Engineer: The target is an HTH cro/C1-type domain-containing protein from Candidatus Peregrinibacteria, possibly just one domain of it: MGILVKKVAKNLKELRKQRGITQEEAADLCEMEYKQYQRYESNTLKDMRLSSIEKLAKGFGIEPSDLFAA

The starting design is a 94-residue minibinder: DLEEIYRLVEEALRSNDDDDEELADAARDILREIRAIDDGDDEDDRADRLERLAIMLWPLLAILKRRGSRRARRLYRRLRRALRWIIRRIRRHQ

This is the structural model for those sequences.
């Protein structure tokens, strides 16, 4: 899980930077609480949730598997 | 269904001719999780394990999508379809 957490965090950061938005704006885009979004962009996330991954993918307009791409 | 996923993931691992350790690790984790689901007798534990299984499939799908071979694309499509069925099932029970 640690490697997967790092991949998701890296891809989220790149997606957010490509859009030129803040973490708070990205949380709004994904319909997530700001604090929960921050956990996904950081290396401190302990558990991934199916619903959160789906919200992130939907918000950024990508497939969920794209969050796990190297 | 879990049996189809198990067979497809085994095929991905067995056909890993380039010794892609990332693919092998992802596949082995999935196979281990399916066996734990089959061995479990607690419905709450089973639901948690199904969610973990669904999440674990996304990394394998990412690897298969990138490889580009005819086999990898077939495995990608079949596993993605099976994953969608599992996710739908999880939602109906939550």
């Amino acid at each position: 899980m640690g490697i997967l957490v790092k991949k998701v965090a890296k891809n989220l950061k790149e997606l957010r930077k490509q859009r030129g938005i803040t973490q708070e704006e990205a949380a709004d885009l994904c319909e997530m609480e700001y604090k929960q979004y921050q956990r996904y962009e950081s290396n401190t996330l302990k558990d991934m949730r199916l619903s959160s991954i789906e919200k992130l993918a939907k918000g950024f307009g990508i497939e969920p598997s794209d969050l796990f791409a190297a | 269904d879990l049996e189809e996923i198990y067979r497809l993931v085994e095929e991905a691992l067995r056909s890993n001719d380039d010794d892609d350790e990332e693919l092998a690790d992802a596949a082995r984790d999935i196979l281990r999780e399916i066996r734990a689901i089959d061995d479990g007798d607690d419905e709450d534990d089973r639901a948690d394990r199904l969610e973990r299984l669904a999440i674990m499939l996304w990394p394998l799908l990412a690897i298969l999508k990138r490889r580009g071979s005819r086999r990898a694309r077939r495995l990608y499509r079949r596993l993605r379809r099976a994953l969608r069925w599992i996710i739908r099932r999880i939602r109906r029970h939550q």

What does the site look like?

Analyst: The target offers a nonpolar patch that includes L4, M48, L50, I53, P64 and F68, bordered by charged residues. The binder covers it with I55, W58, P59 and A62 from helix 3, and I87 and I90 from helix 4. Binder E22, E51, K65 and R91 form salt bridges with target K7, R49, D66 and E54, respectively. All structures and outcomes here are computed, not measured experimentally.

Engineer: The opening round is P59A, in binder helix 3. How does it fare?

Analyst: It outperforms the start in silico and becomes the working design. Alanine rests against target L4 and F68 as proline did, and binder R52 gains a contact with target M1. Proline lacks the backbone NH that a helix uses for hydrogen bonding, so alanine probably gives a more regular helix while staying small.

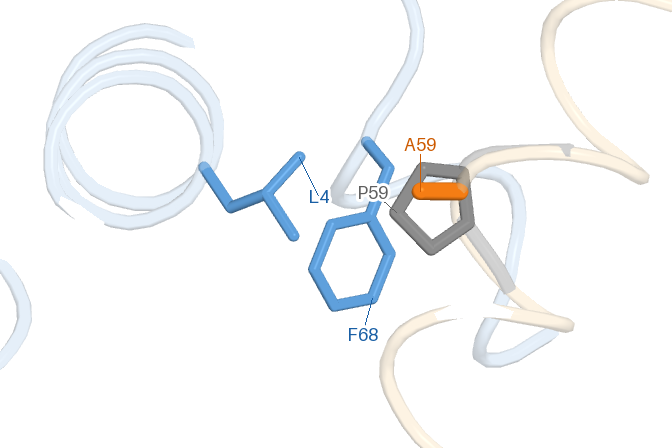
P59A beside target L4 and F68, with the old side chain gray, the new one orange and target residues blue. Dashes in these pictures mark polar contacts in a single prediction; the discussion ignores those that don't recur across predictions.

Engineer: What about L61S, further along that helix?

Analyst: This one underperforms the working design. Both side chains only graze target S65, and binder A62 gains a contact there, so the contacts don't explain the loss. Serine's weaker preference for helices may contribute.

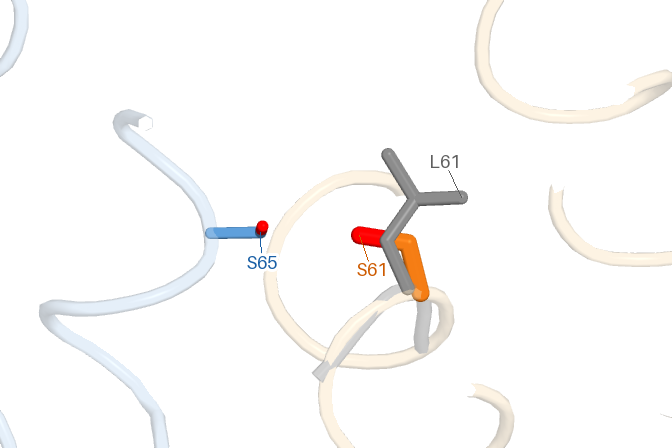
L61S near target S65.

Engineer: And L61K?

Analyst: It comes out about level, so leucine stays. Lysine lies more fully against target S65, presumably using its long carbon stem, but the closer contact brings no predicted advantage.

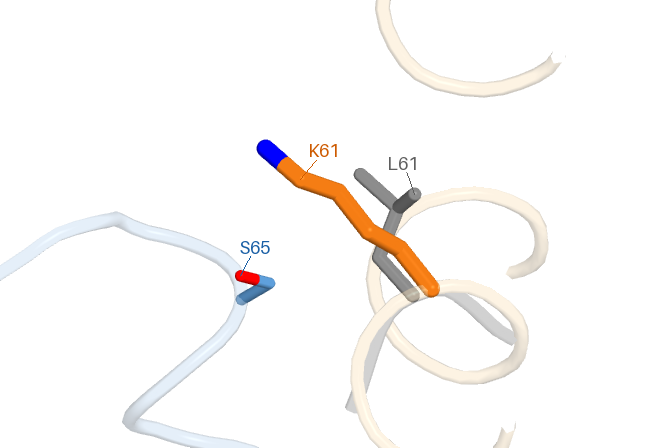
L61K near target S65.

Engineer: What does I55R do, also in helix 3?

Analyst: It underperforms by a wide margin. Isoleucine nestles among target M1, M48 and F68. Arginine keeps M48 and hydrogen bonds to its backbone, but gives up the others. Binder R52 also loses target M1, and binder A59 loses target L4, although binder A54 and A62 pick up target L50 and A69. A hydrogen bond seems poor compensation for putting a charge in this greasy spot.

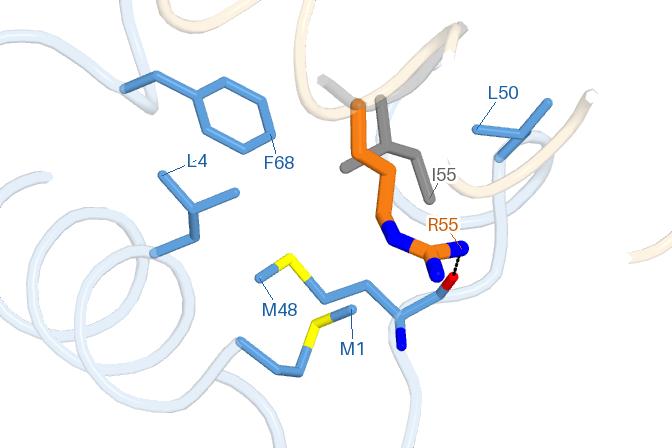
I55R with target M1, L4, M48, L50 and F68.

Engineer: How about L79F, in helix 4?

Analyst: The result is essentially unchanged, and the mutation isn't kept. Neither residue makes lasting contact with the target, so the ring has no evident way to help.

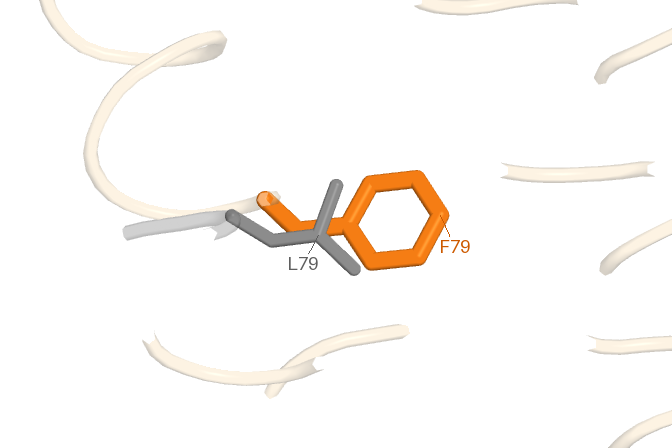
L79F, with no target residue close enough to draw.

Engineer: This round combines R52Q, M56F, L61I and K65L, all in helix 3. What happens?

Analyst: Together they underperform in silico. The new phenylalanine reaches target M1 and L4, where methionine only brushed M1, and isoleucine settles against target S65. However, glutamine merely skims target M1 and M48, loosening arginine's contact with M1, and K65L removes the salt bridge to target D66. The losses may outweigh the added packing, but no single mutation can be blamed.

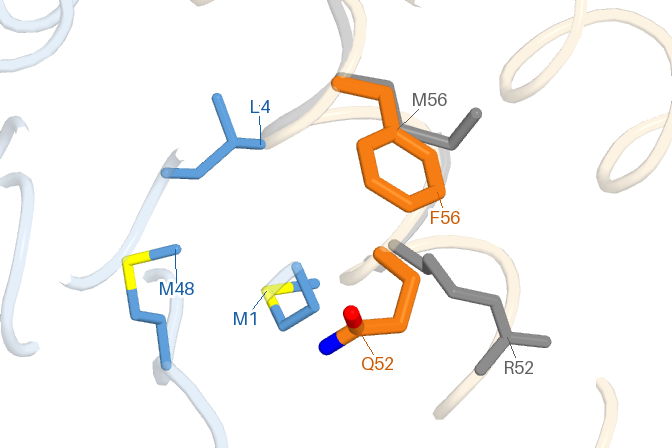
M56F and R52Q with target M1, L4 and M48.

Engineer: What comes of R91Y, near the end of helix 4?

Analyst: It roughly ties with the working design, which keeps arginine. The salt bridge to target E54 gives way to a hydrogen bond with that residue, plus packing against it and target L50. The two ways of engaging this edge appear comparable.

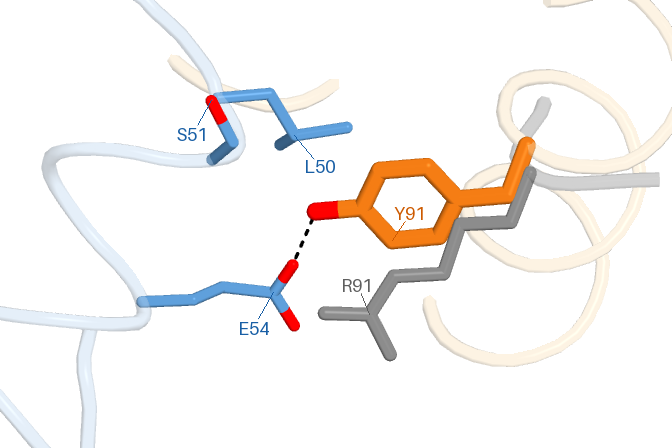
R91Y with target L50, S51 and E54.

Engineer: And L61I on its own?

Analyst: There's no appreciable change, and it isn't adopted. Isoleucine touches target S65 more fully than leucine, again without benefit. That suggests the earlier combined loss involved its companion mutations.

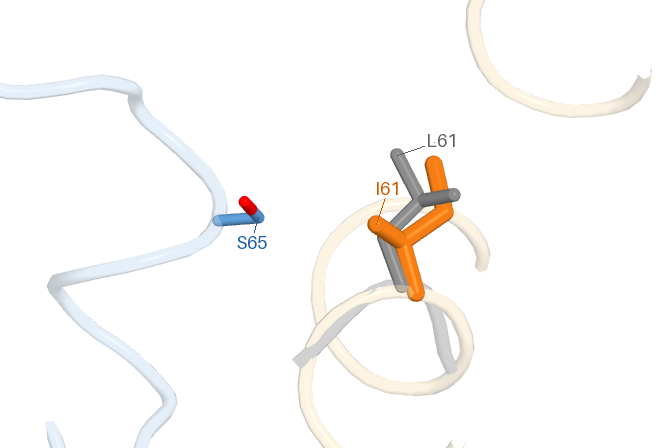
L61I near target S65.

Engineer: At the same position, what does L61W give?

Analyst: It underperforms heavily. Tryptophan loses even leucine's light touch on target S65, and binder W58 loses that residue too, although binder A62 gains it and binder D48 pairs with target R49. The bulky ring may disturb its neighbors. With leucine, isoleucine and lysine level and serine behind, this position seems to suit a moderately sized aliphatic chain.

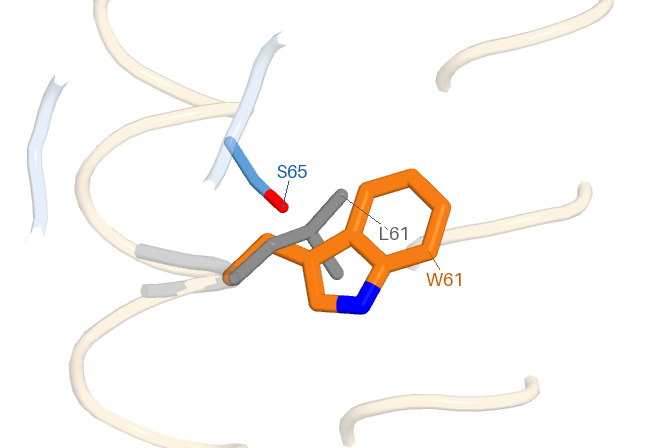
L61W near target S65.

Engineer: What about E4S in helix 1, R28H in helix 2, and R80K and A82G in helix 4?

Analyst: The set performs about the same and is left behind. Binder positions 4, 28 and 82 have no persistent target contact before or after. Lysine at 80 preserves arginine's salt bridge to target E63, so either positive side chain appears able to serve.

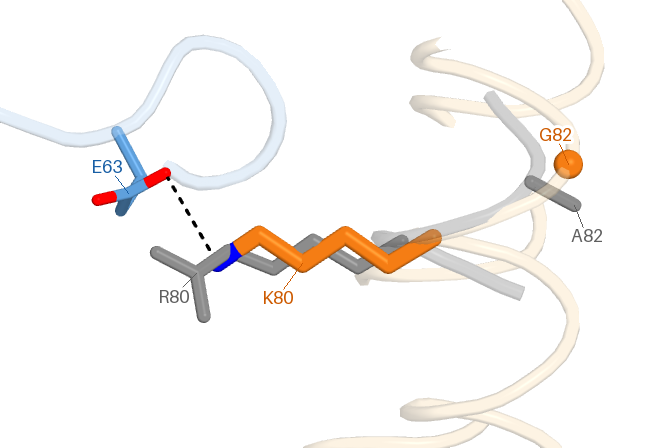
R80K and A82G with target E63.

Engineer: How do E51D, A54E, I55E and K65E fare together in helix 3?

Analyst: They underperform severely, and the binder can't be placed reliably, so its new contacts are unknown. Previously, binder E51 engaged target R49 and L50, and binder A54 grazed L50. Glutamate at binder 54 and 55 would bring charge to the nonpolar patch, while at binder 65 it would face its like-charged former partner, target D66. Any of these could hurt.

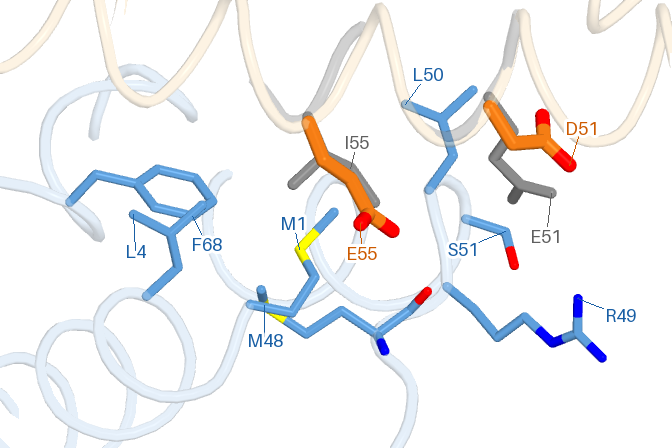
I55E and E51D laid onto the earlier design's pose, with target M1, L4, M48, R49, L50, S51 and F68.

Engineer: And W58S, A59F, K65R and I87L?

Analyst: This variant also falls far short, with no trustworthy bound arrangement. Binder W58 had spanned target L50, I53, E54, P64, S65 and F68, which serine could hardly cover. Phenylalanine at binder 59 might crowd target L4 and F68. The other mutations are chemically milder, but their effects can't be separated.

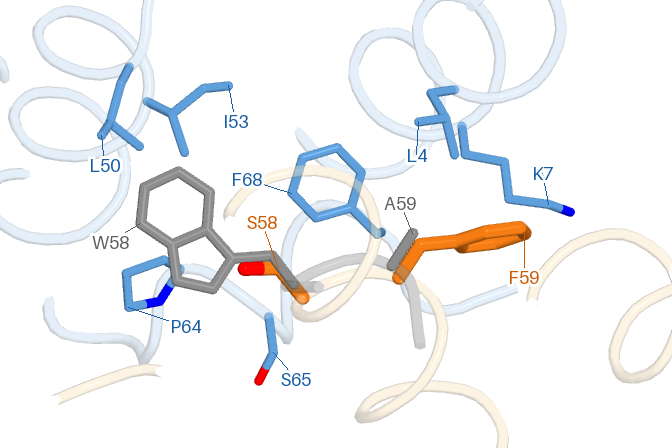
W58S and A59F with target L4, K7, L50, I53, P64, S65 and F68.

Engineer: What does A54D do alone?

Analyst: It greatly underperforms in silico. Alanine only brushes target L50, yet with aspartate no dependable complex emerges. A likely reason is that a carboxylate would be shielded from water beside that leucine, with no compensating partner. A lightly contacting position can still be very restrictive.

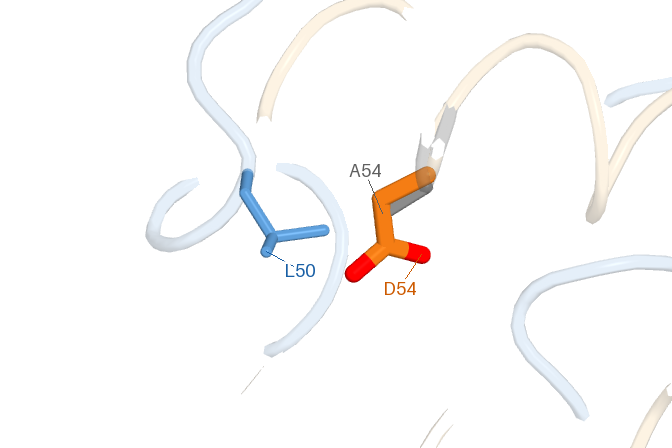
A54D beside target L50.

Engineer: The next round has K65Y, R80V, I90Q and R91L. What's the result?

Analyst: It underperforms by a long way. The salt bridges from binder 65, 80 and 91 to target D66, E63 and E54 all vanish, and their replacements find no stable contact. Glutamine at 90 hardly reaches target L50, which isoleucine leaned on, while binder E51 adds some packing with target R49. Stripping positive charge from opposite the acidic border is a plausible cause, though it isn't isolated.

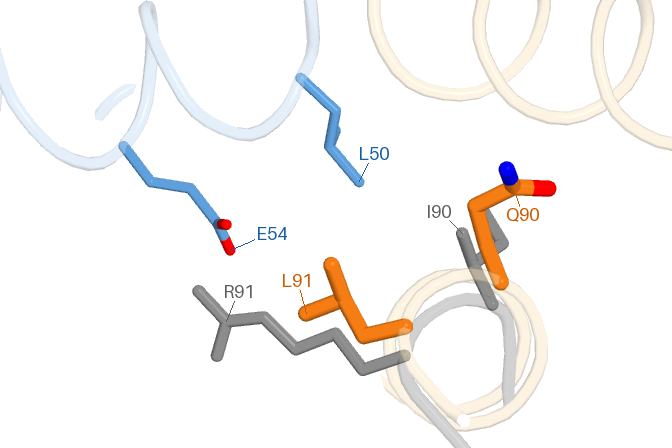
R91L and I90Q with target L50 and E54.

Engineer: What about E22N, I55V, I87L and R91N?

Analyst: The combination underperforms sharply, leaving the binder's placement uncertain. Asparagines can't reproduce the salt bridges to target K7 and E54. Valine offers less bulk toward target M1, M48 and F68, and leucine reshapes the side chain facing target L50. Several modest losses may be adding up.

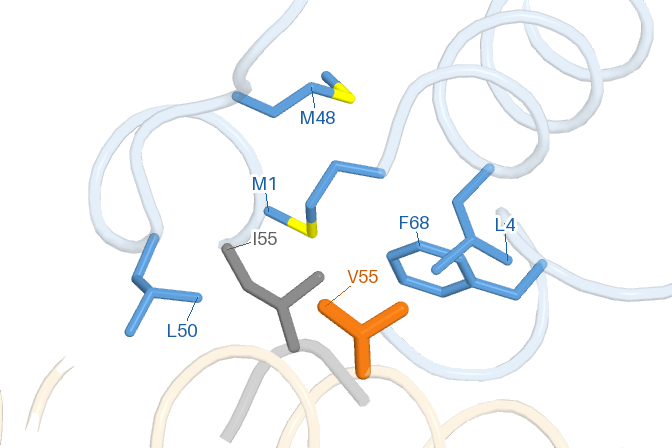
I55V with target M1, L4, M48, L50 and F68.

Engineer: And E3R, E51D, W58F and I86A?

Analyst: These outperform in silico, and all four enter the working design. Phenylalanine keeps tryptophan's contacts with target L50, I53, P64, S65 and F68, dropping E54. Aspartate retains the salt bridge to target R49 and the packing on L50, but loses the hydrogen bond to that leucine's backbone. Binder D48 now also pairs with target R49, and binder A54 closes onto target L50. Binder positions 3 and 86 remain without regular target contact. Smaller side chains at 51 and 58 may let helix 3 sit closer, but the credit belongs to the set.

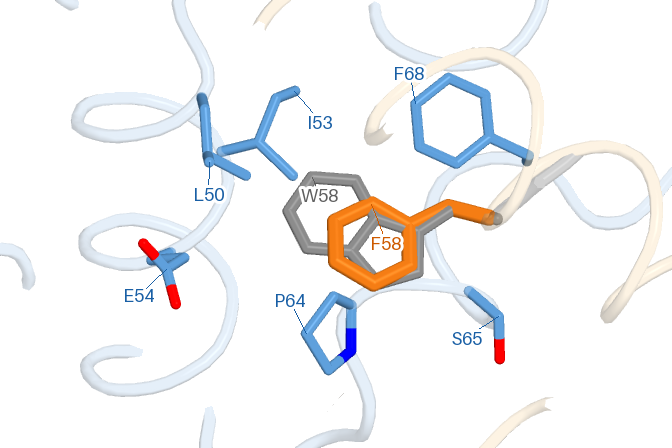
W58F with target L50, I53, E54, P64, S65 and F68.

Engineer: From there, how do A59Y, L61Q, A62V and Y76S do?

Analyst: They underperform drastically, and no reliable complex is predicted. Binder A59 and A62 had both sat against target F68, with A59 also meeting target L4, so larger residues might push the helix away. Binder L61 had contacted target S65, and Y76 in helix 4 had skimmed target E63 and S65, so those mutations could matter too.

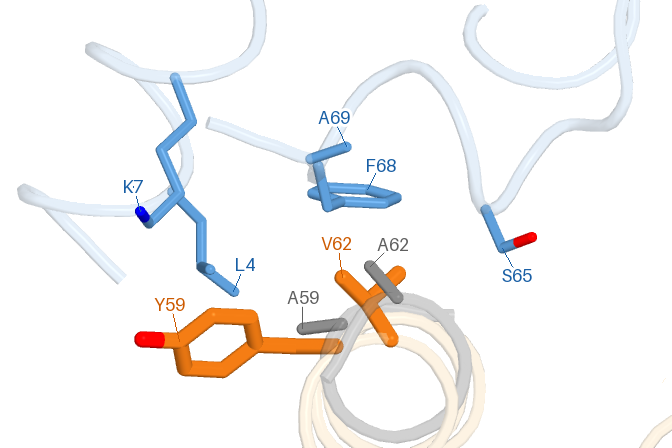
A62V and A59Y with target L4, K7, S65, F68 and A69.

Engineer: What happens with F58M?

Analyst: Methionine underperforms, so phenylalanine stays. It still reaches target I53, P64, S65 and F68 but misses L50, and the bridge from binder D48 to target R49 disappears. A flexible chain probably fills this broad space less well than an aromatic ring.

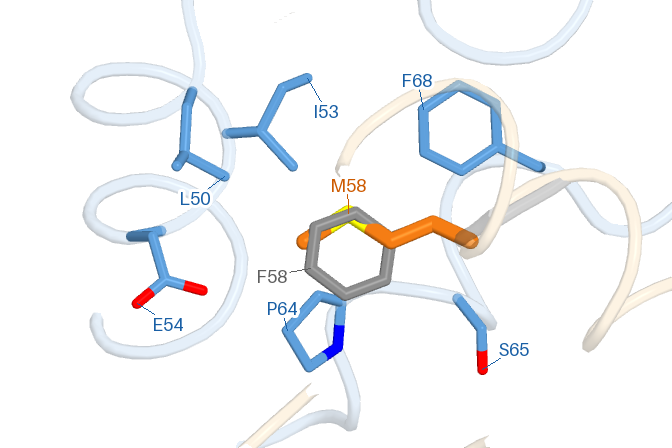
F58M with target L50, I53, E54, P64, S65 and F68.

Engineer: And I87Y, in helix 4?

Analyst: It underperforms the working design. Isoleucine rests on target L50, whereas tyrosine finds no consistent contact. Binder I55 shifts from target R49 to L50, and binder D48 and D51 both lose their bridges to R49. The ring may fit poorly enough to displace neighboring helix 3.

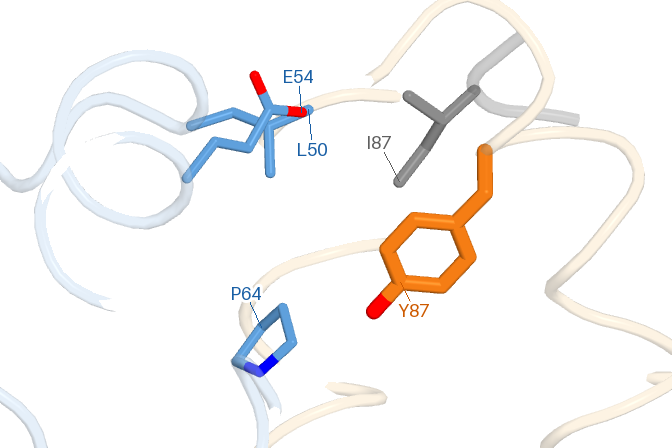
I87Y with target L50, E54 and P64.

Engineer: Which design is best overall?

Analyst: The one carrying P59A together with E3R, E51D, W58F and I86A. It far outperforms the start in silico, and its interface is predicted with confidence. Its sequence is: DLREIYRLVEEALRSNDDDDEELADAARDILREIRAIDDGDDEDDRADRLDRLAIMLFALLAILKRRGSRRARRLYRRLRRALRWAIRRIRRHQ

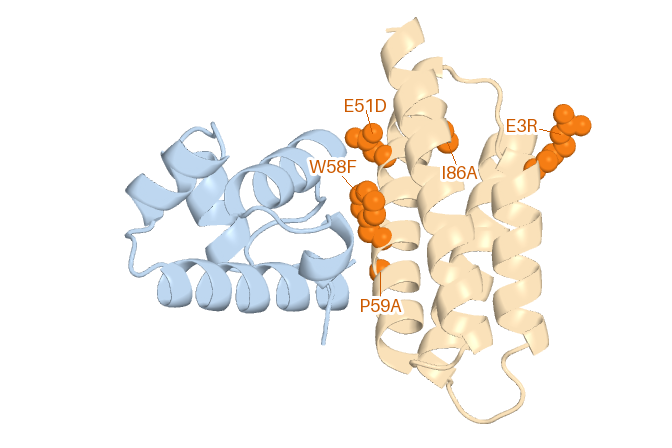
The whole final complex, with the target pale blue, the binder pale orange and side chains that differ from the start as orange spheres.

Engineer: So what does this target want from a binder?

Analyst: The predictions favor a closely fitting helix across the nonpolar patch. That means an aromatic residue at binder 58, phenylalanine in the best design, and isoleucine at 55 against target M48 and F68. Alanines sit at binder 54, 59 and 62, though 62 is never varied alone. Binder I87 covers target L50 from helix 4, and binder 61 suits a moderately sized aliphatic chain.

Around that core, they favor complementary charges: binder D48 and D51 toward target R49, binder E22 toward target K7, binder K65 toward target D66, and binder R80 and R84 toward target E63. Support for these comes from modelled contacts and combined mutations. At binder 91, arginine and tyrosine serve about equally against target E54.

The predictions disfavor aspartate at binder 54, charge at 55, methionine at 58, proline at 59, serine or tryptophan at 61, and tyrosine at 87. Less directly, they warn against large rings at 59 and against removing several border salt bridges at once.